# Fitting a minibinder to an acidic, aromatic surface

How does a protein grip a surface where carboxylates sit among aromatic rings? The rings invite burial, while the charges need water or a polar partner. This site on an ABC transporter from Bacillaceae poses that problem.

The target, possibly a single domain: MEVYEEWQDKLDKDEWYFSNSFESITKEMTSEEAFNYIPNVIEILFRLDDDYLVWETLYFLIELYGIADTTQIHPSLESNWSVLTTHIKKFNDSYATPFKELKNHLRIRK

The starting 92-residue minibinder: SSERLARLALEAFRERKEEIESLPLPPMSEEERRARYMIGREIYRNFSRRYPMSEEQAELFKEMLSFVVRAYMAGIRPSRESVIAAIEAIAQ

The predicted pose of the binder on its target:
Amino acid sequence: MEVYEEWQDKLDKDEWYFSNSFESITKEMTSEEAFNYIPNVIEILFRLDDDYLVWETLYFLIELYGIADTTQIHPSLESNWSVLTTHIKKFNDSYATPFKELKNHLRIRK
Amino acid sequence: SSERLARLALEAFRERKEEIESLPLPPMSEEERRARYMIGREIYRNFSRRYPMSEEQAELFKEMLSFVVRAYMAGIRPSRESVIAAIEAIAQ
């Protein structure tokens, strides 16, 4: 995915690089398209090994849910929830704020 | 008009931004920069969810957030009236 190519250099030049990139991706999405995009973001999250990238990408996932305008847990997210939670816990807890927000939005207690 | 006031407030912040950027600040670690970006991103997200903004308004707000964070690092506090006026213009 081109957003993550040379991301450090891009971020060093523009602190809003990820915000602008994700807004561009979602600009014309319908609620259905945003919901159907969720599995792609889950796959990206599993490939990330940097605290900041995980943090940014979790907020991207929350943005998709905002556009989808639903509290329905996507089947891909539900089936991967345990493994995703374990993956997120590898990273510094200071980066976990969006994951807690996602759990609250979806009313997940585990 | 509200757009004119927002532009004047931004111009005032831009003038202070150049002053702040010329200050001899100690280098920031990568971790410190990330923390700063995270703060700005979260403020922006919380505001934009409550107050829908056009693309132009969003860019103006981001520029102001970048300025405020940098001013605080330099020990310079923007006037409350200027910040409030700009926020109110963007929110309308």

All structures and outcomes here are computed, not measured. Each trial alters the running best, initially this starting design. Residues belong to the binder unless marked as the target's.

## Along helix 2

Trial 1. Glu30 grazes target Gln8, Glu42 and Arg45 touch target Tyr59, and Tyr44 contacts target Trp16 and Glu23. Does predicted binding drop after Glu30Thr, Glu42His, Tyr44Ile and Arg45Leu?

Prediction: Yes, sharply. No reliable pose emerges, perhaps because the hydrogen bonds from Glu42 and Tyr44 matter.

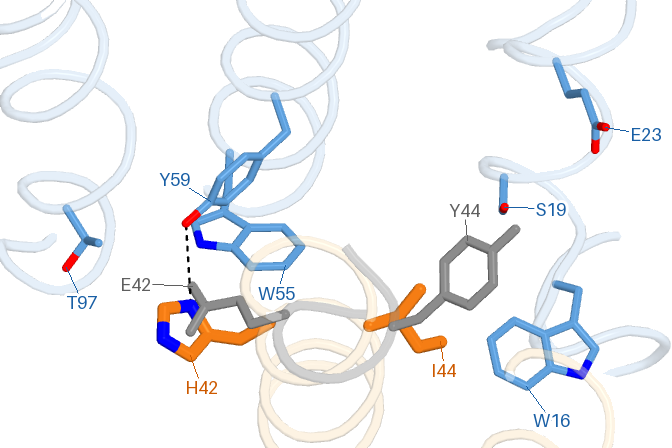
Glu42His and Tyr44Ile near target Trp16, Glu23 and Tyr59, with old side chains gray, new ones orange and target residues blue. These views use one predicted model apiece and draw its polar contacts as dashes; the text follows the consensus of the predictions, so the two can differ.

Trial 2. Arg34 and Arg49 pair with target Asp50 and Glu101, while Tyr44 and helix 3's Ser66 contact target Trp16. Up, down or flat: predicted binding after Arg34Lys, Tyr44Arg, Arg49Glu and Ser66Thr?

Prediction: Far down. The binder cannot be placed confidently. Reversing a charge beside target Glu101 may contribute.

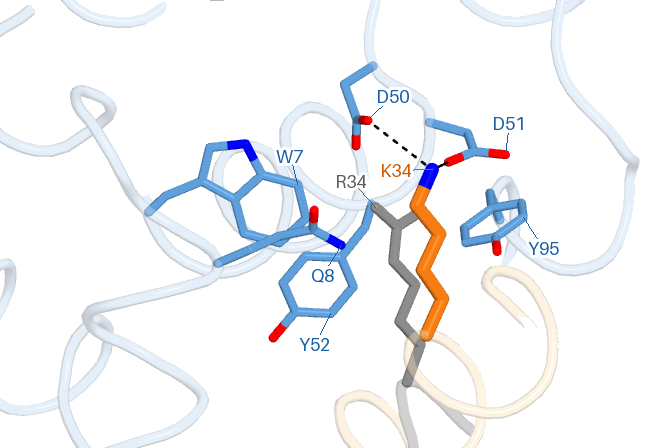
Arg34Lys near target Asp50 and Tyr52.

Trial 3. Arg34, Tyr37 and Met38 surround target Tyr52, while Met64 has no lasting contact. With Arg34Glu, Tyr37Arg, Met38Arg and Met64Phe, how would the binder fare?

Prediction: Likely on par with the running best, which stays. The salt bridge to target Asp50 disappears, but Arg38 hydrogen-bonds to target Ser94's backbone, possibly compensating.

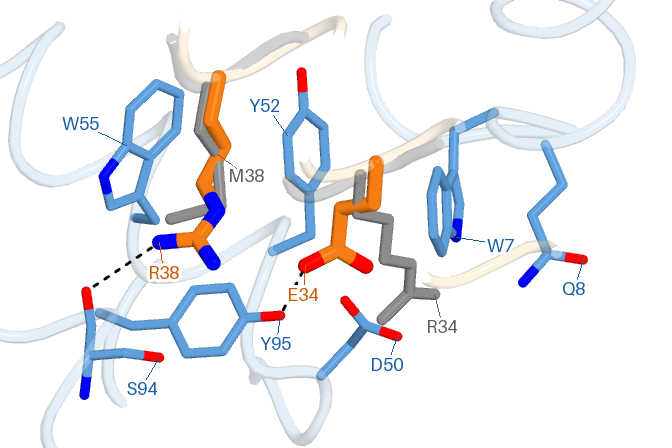
Met38Arg and Arg34Glu near target Asp50, Tyr52 and Ser94.

Trial 4. Met38 lies against target Tyr52, Trp55 and Tyr95, Gly40 grazes target Trp16, and Phe67 lacks a steady partner. Does predicted binding rise after Met38Arg, Gly40Lys and Phe67Leu?

Prediction: Yes, and all three carry forward. Arg38 and Lys40 form salt bridges with target Asp51 and Glu15 while resting against aromatic rings. Long, positively tipped side chains plausibly satisfy both chemistries.

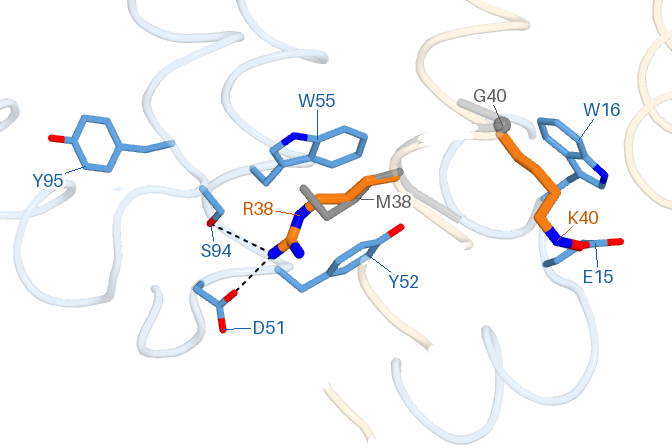
Met38Arg and Gly40Lys near target Glu15, Trp16 and Asp51.

Trial 5. Arg38 now bonds with target Asp51 and Ser94, while Ala58 and Ile87 make no steady contact. Does predicted binding fall after Arg38Glu, Ala58Lys and Ile87Phe?

Prediction: Yes, it falls. Glu38 keeps the aromatic packing but loses both bonds, and Arg34 releases target Asp50. The acidic patch probably repels glutamate.

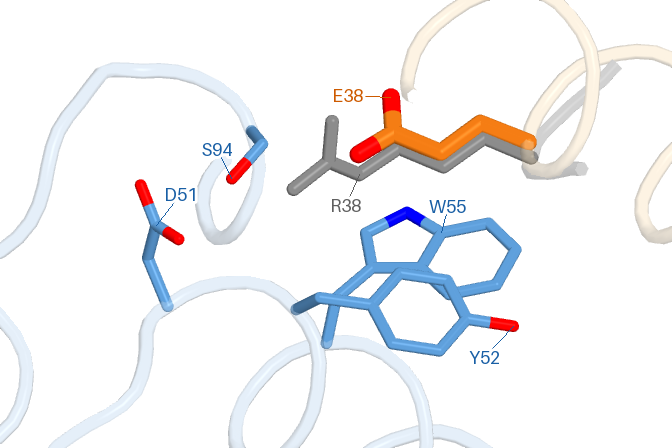
Arg38Glu near target Asp51 and Ser94.

Trial 6. Tyr37 touches target Leu11, Glu15 and Tyr52, Glu42 hydrogen-bonds to target Tyr59, and Ala58 and Met64 lack steady partners. Is predicted binding up, down or flat after Tyr37Arg, Glu42Leu, Ala58Lys and Met64Leu?

Prediction: Up, giving a new running best. Arg37 takes over Arg33's salt bridge to target Asp12, Leu42 rests against target Trp55 and Tyr59, and Lys58 brushes target Glu23. A more positive face may suit these acids.

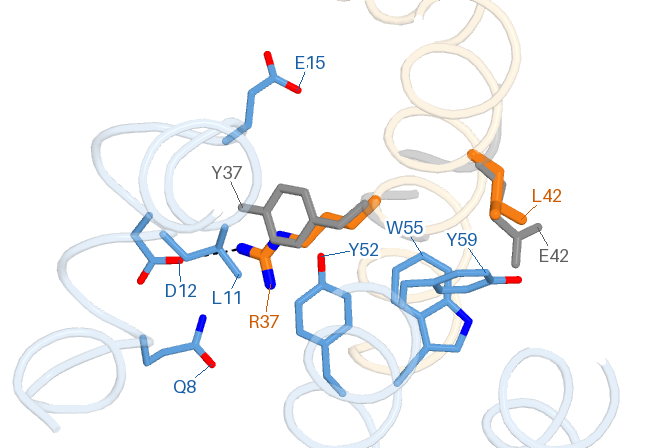
Tyr37Arg and Glu42Leu near target Asp12, Trp55 and Tyr59.

## Around target Asp50 and Tyr52

Trial 7. Arg34 pairs with target Asp50, Leu42 covers target Trp55 and Tyr59, and Lys58 skims target Glu23. Were the binder to carry Arg34Trp, Leu42Ala and Lys58His, how would it fare?

Prediction: Likely far worse. Trp34 finds hydrophobic neighbors but forfeits the salt bridge, and Ala42 hardly reaches target Trp55. Either loss could matter.

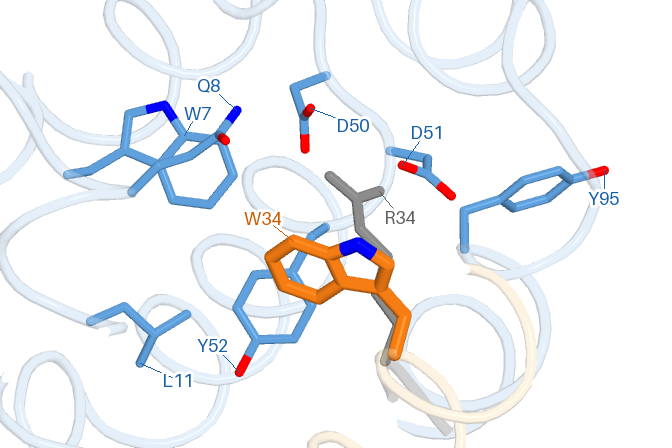
Arg34Trp near target Trp7, Leu11 and Asp50.

Trial 8. Arg34 and Arg38 both lean on target Tyr52, while helix 4's Val83 has no steady contact. Does predicted binding rise after Arg34Asn, Arg38Ile and Val83Ile?

Prediction: No, it falls steeply. No dependable pose remains, possibly because two positive charges vanish beside target Asp50 and Asp51.

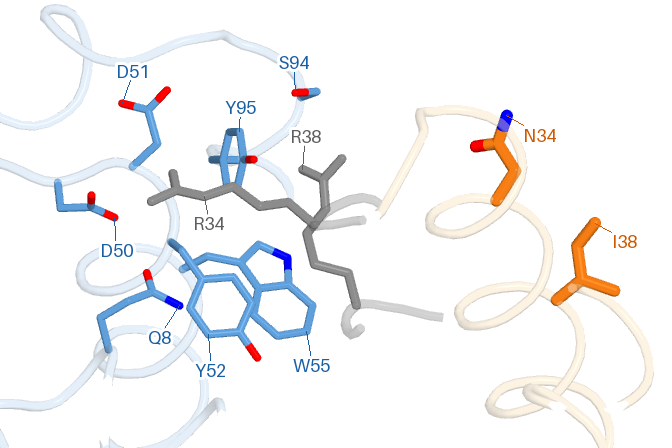
Arg38Ile and Arg34Asn, laid onto the earlier pose, near target Asp50 and Asp51.

Trial 9. Arg34 and Arg45 pair with target Asp50 and Glu101, and helix 3's Lys62 hydrogen-bonds to target Asn20. Does predicted binding decline after Arg34Lys, Arg45Gln and Lys62Arg?

Prediction: Yes, greatly. Gln45 and Arg62 lose those links, although Arg62 gains target Glu23 and Lys34 bridges target Asp50 and Asp51. The contacts do not readily explain so large a drop.

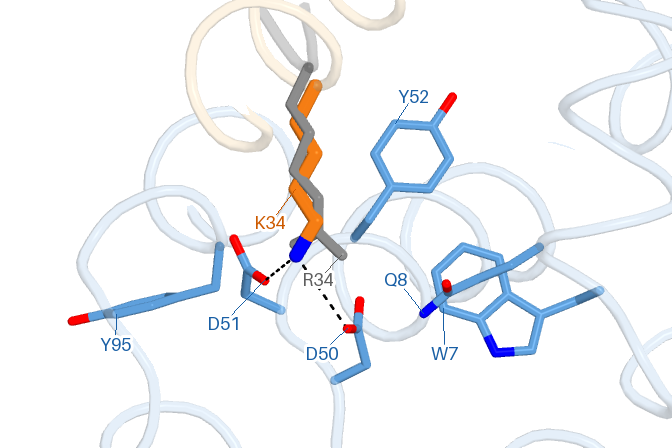
Arg34Lys near target Asp50 and Asp51.

Trial 10. Arg38 lies against target Tyr52, Trp55 and Tyr95, Ser66 hydrogen-bonds to target Glu15 and Trp16, and loop residue Arg77 lacks a steady partner. Up, down or flat: predicted binding after Arg38Leu, Ser66Arg and Arg77Val?

Prediction: Far down. Leu38 preserves the packing, but Arg66 loses the hydrogen bonds and Arg37 releases target Asp12, suggesting that packing alone is insufficient.

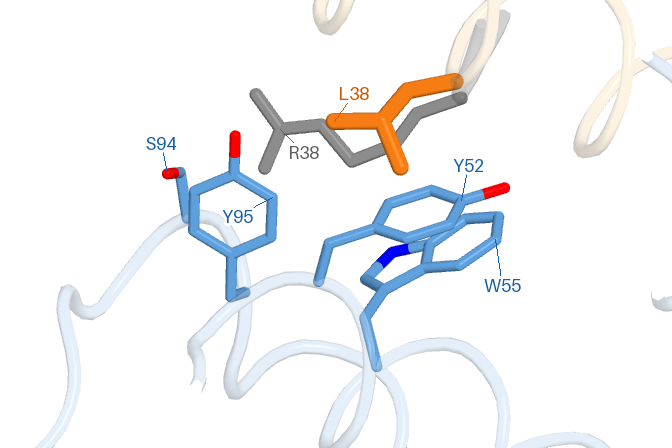
Arg38Leu near target Tyr52, Trp55 and Tyr95.

## The rim and supporting scaffold

Trial 11. Loop residue Pro52 and helix 3's Glu55 and Val69 have no lasting target contact. How would the binder fare with Pro52Gly, Glu55Asp and Val69Met?

Prediction: Likely better, and all three are kept. Asp55 just reaches target Lys27, and Lys40 regains packing against target Trp16. These small changes leave the gain largely unexplained.

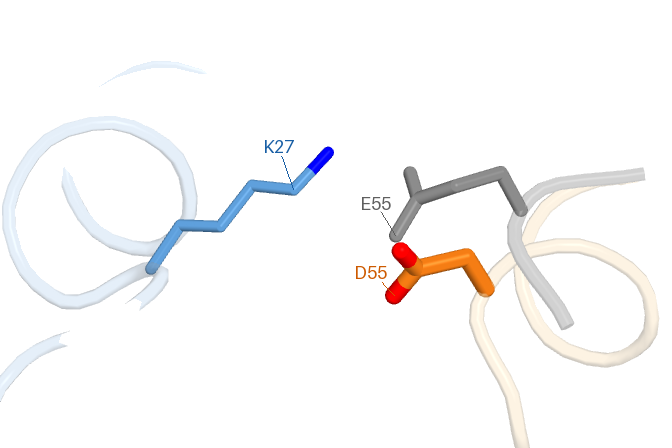
Glu55Asp near target Lys27.

Trial 12. Arg50 in helix 2, Ser79 in a loop and Ile84 in helix 4 also lack steady contacts. Does predicted binding rise after Arg50Ile, Ser79Pro and Ile84Ala?

Prediction: No, it drops sharply. The pose shifts, and Arg34 loses target Asp50 and Asp51. The replaced residues may support the interface indirectly.

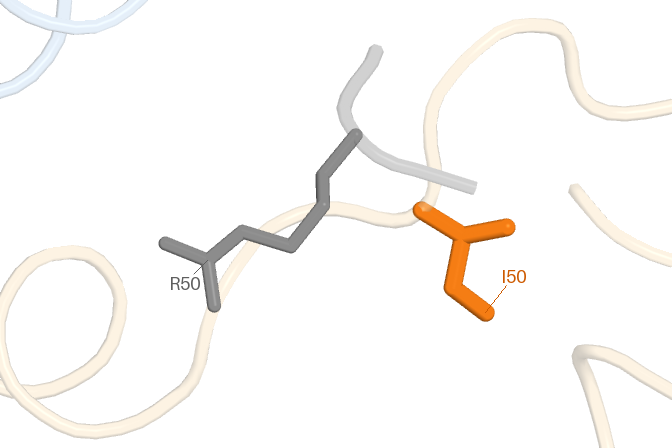
Arg50Ile, with the old binder laid onto the new pose.

## Target Glu15, Trp16 and the wider face

Trial 13. Arg37, Lys40 and Arg45 pair with target Asp12, Glu15 and Glu101, and Ser66 bonds to target Glu15 and Trp16. Does predicted binding go down after Arg37Lys, Lys40Val, Arg45Lys and Ser66Ala?

Prediction: Yes, a long way. Some packing survives, but all those polar links disappear. Lysine may lack the reach of arginine here.

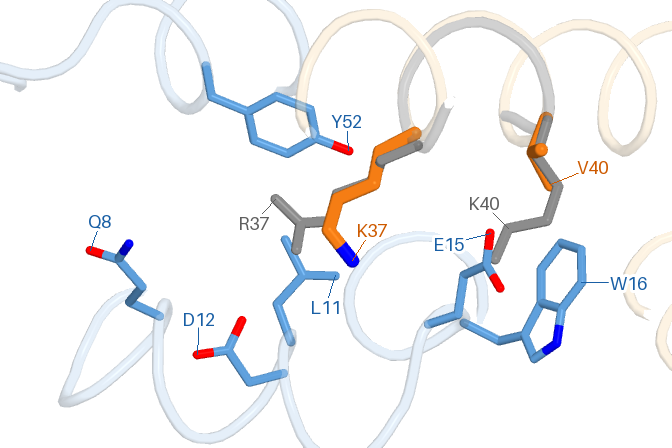
Arg37Lys and Lys40Val near target Asp12, Glu15 and Trp16.

Trial 14. Arg37 pairs with target Asp12, Leu42 touches target Trp55 and Tyr59, and Arg36 and Met53 have no steady partners. Is predicted binding up, down or flat after Arg36Met, Arg37Phe, Leu42Glu and Met53Phe?

Prediction: About flat, so the running best stays. Phe37 keeps packing without the salt bridge, while Glu42 hydrogen-bonds to target Tyr59, perhaps an even trade.

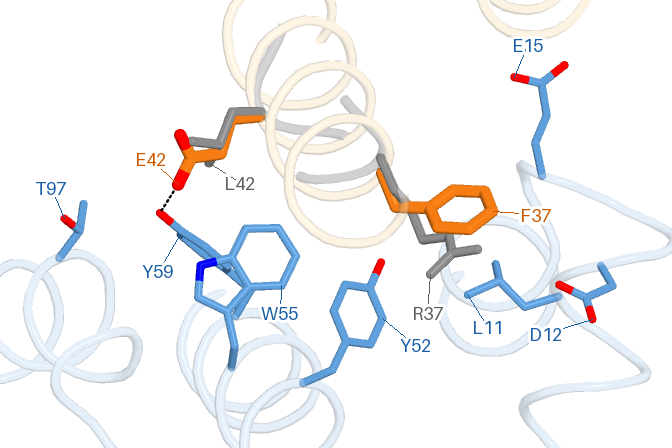
Arg37Phe and Leu42Glu near target Asp12, Tyr52 and Tyr59.

Trial 15. Glu3, Arg36 and Arg80, in helices 1, 2 and 4, make no lasting contact. Were the binder to carry Glu3Ser, Arg36Glu and Arg80Glu, how would it compare?

Prediction: Likely much worse. The binder shifts, Glu80 hydrogen-bonds to target Thr97, and Lys40 loses its packing. Added negative charge may be unwelcome near this acidic surface.

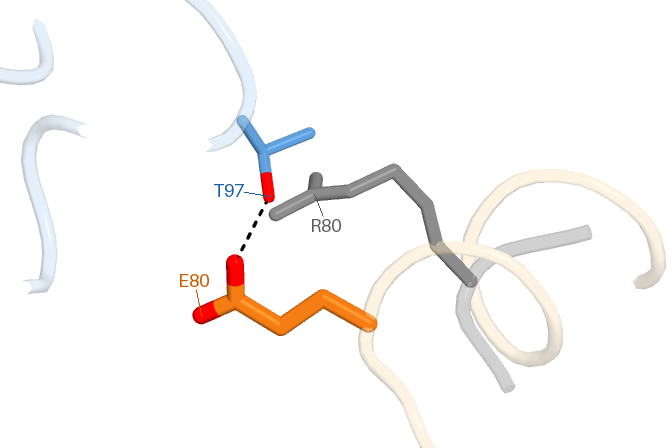
Arg80Glu near target Thr97, with the old binder laid onto the new pose.

Trial 16. Helix 2's Arg36 and Asn46 and loop residue Arg77 lack steady partners. Does predicted binding rise after Arg36Glu, Asn46Lys and Arg77Pro?

Prediction: No, it stays about level, and none is kept. Glu36 sits near the like-charged target Glu15, and Arg49 switches from target Glu101 to target Glu63. Arg36Glu alone thus seems unlikely to explain the previous drop.

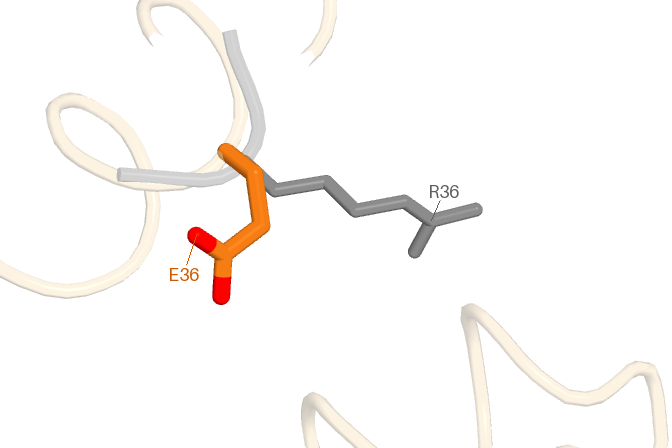
Arg36Glu, with no target residue close enough to draw.

Trial 17. Arg34 bridges target Asp50 and Asp51, while Lys40, Lys62 and Ser66 surround target Trp16. Does predicted binding fall after Arg34His, Lys40Tyr, Lys62Met and Ser66Met?

Prediction: Yes, heavily. No convincing pose is found, plausibly because polar anchors disappear from two patches at once.

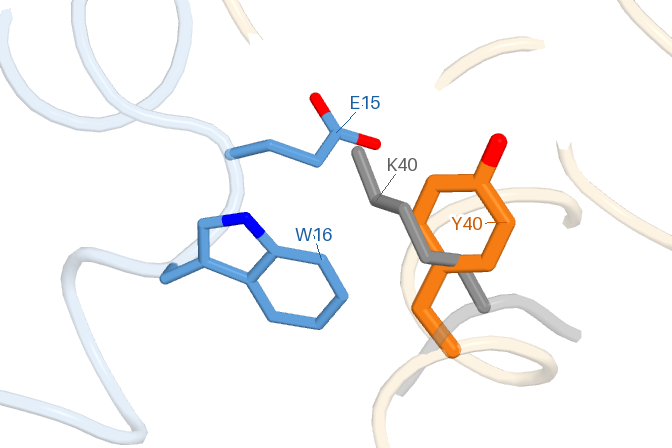
Lys40Tyr near target Glu15 and Trp16.

Trial 18. Arg34 and Arg38 share target Asp51, and Lys40 pairs with target Glu15. Up, down or flat: predicted binding after Arg34Tyr, Arg38Ser and Lys40Leu?

Prediction: Down. Each replacement still touches a target ring, but their salt bridges are gone, which probably accounts for the decline.

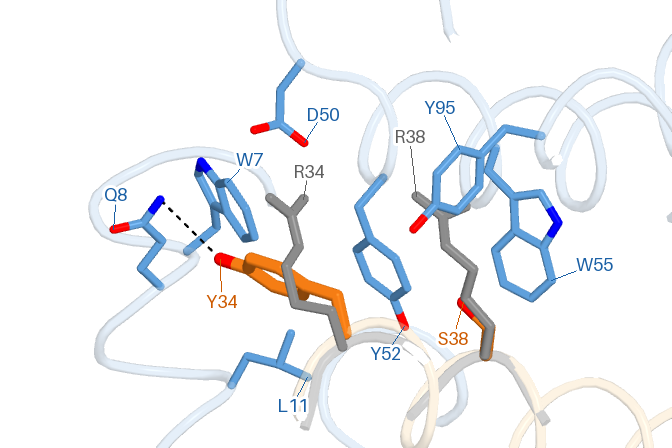
Arg34Tyr and Arg38Ser near target Trp7, Tyr52 and Trp55.

## The whole interface

The overall best comes from trial 11, includes the substitutions of trials 4 and 6, and is predicted to bind far better than the start.

Its sequence: SSERLARLALEAFRERKEEIESLPLPPMSEEERRARRRIKRLIYRNFSRRYGMSDEQKELFKELLSLVMRAYMAGIRPSRESVIAAIEAIAQ

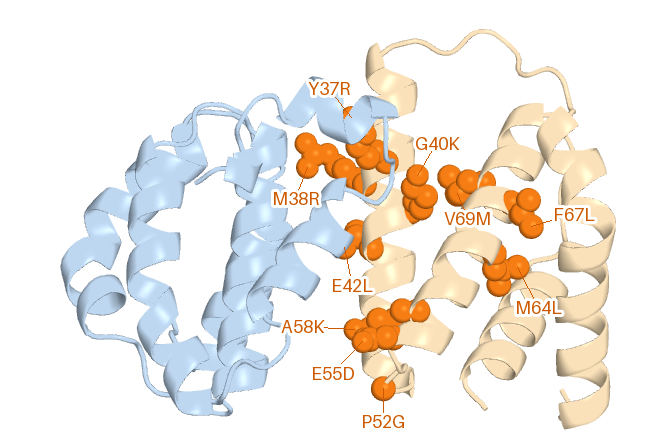
The final complex, with the target pale blue, the binder pale orange and side chains that differ from the start as orange spheres.

Because substitutions come in groups, individual roles remain inferences. The predictions favor long, positive side chains along helix 2: Arg34 and Arg38 at target Asp50 and Asp51, Lys40 at target Glu15, Arg41 at target Glu56, and Arg45 and Arg49 at target Glu101. Position 37 appears to accept arginine or an aromatic ring, and position 42 leucine or glutamate, both large enough to reach target Trp55 and Tyr59.

Around target Trp16, they favor packing from Tyr44, Lys62 and Leu65, a small hydrogen-bonding Ser66, and Lys58 paired with nearby target Glu23. They disfavor trading several salt bridges for packing alone, assuming lysine can replace arginine, and treating residues outside the interface as free to change.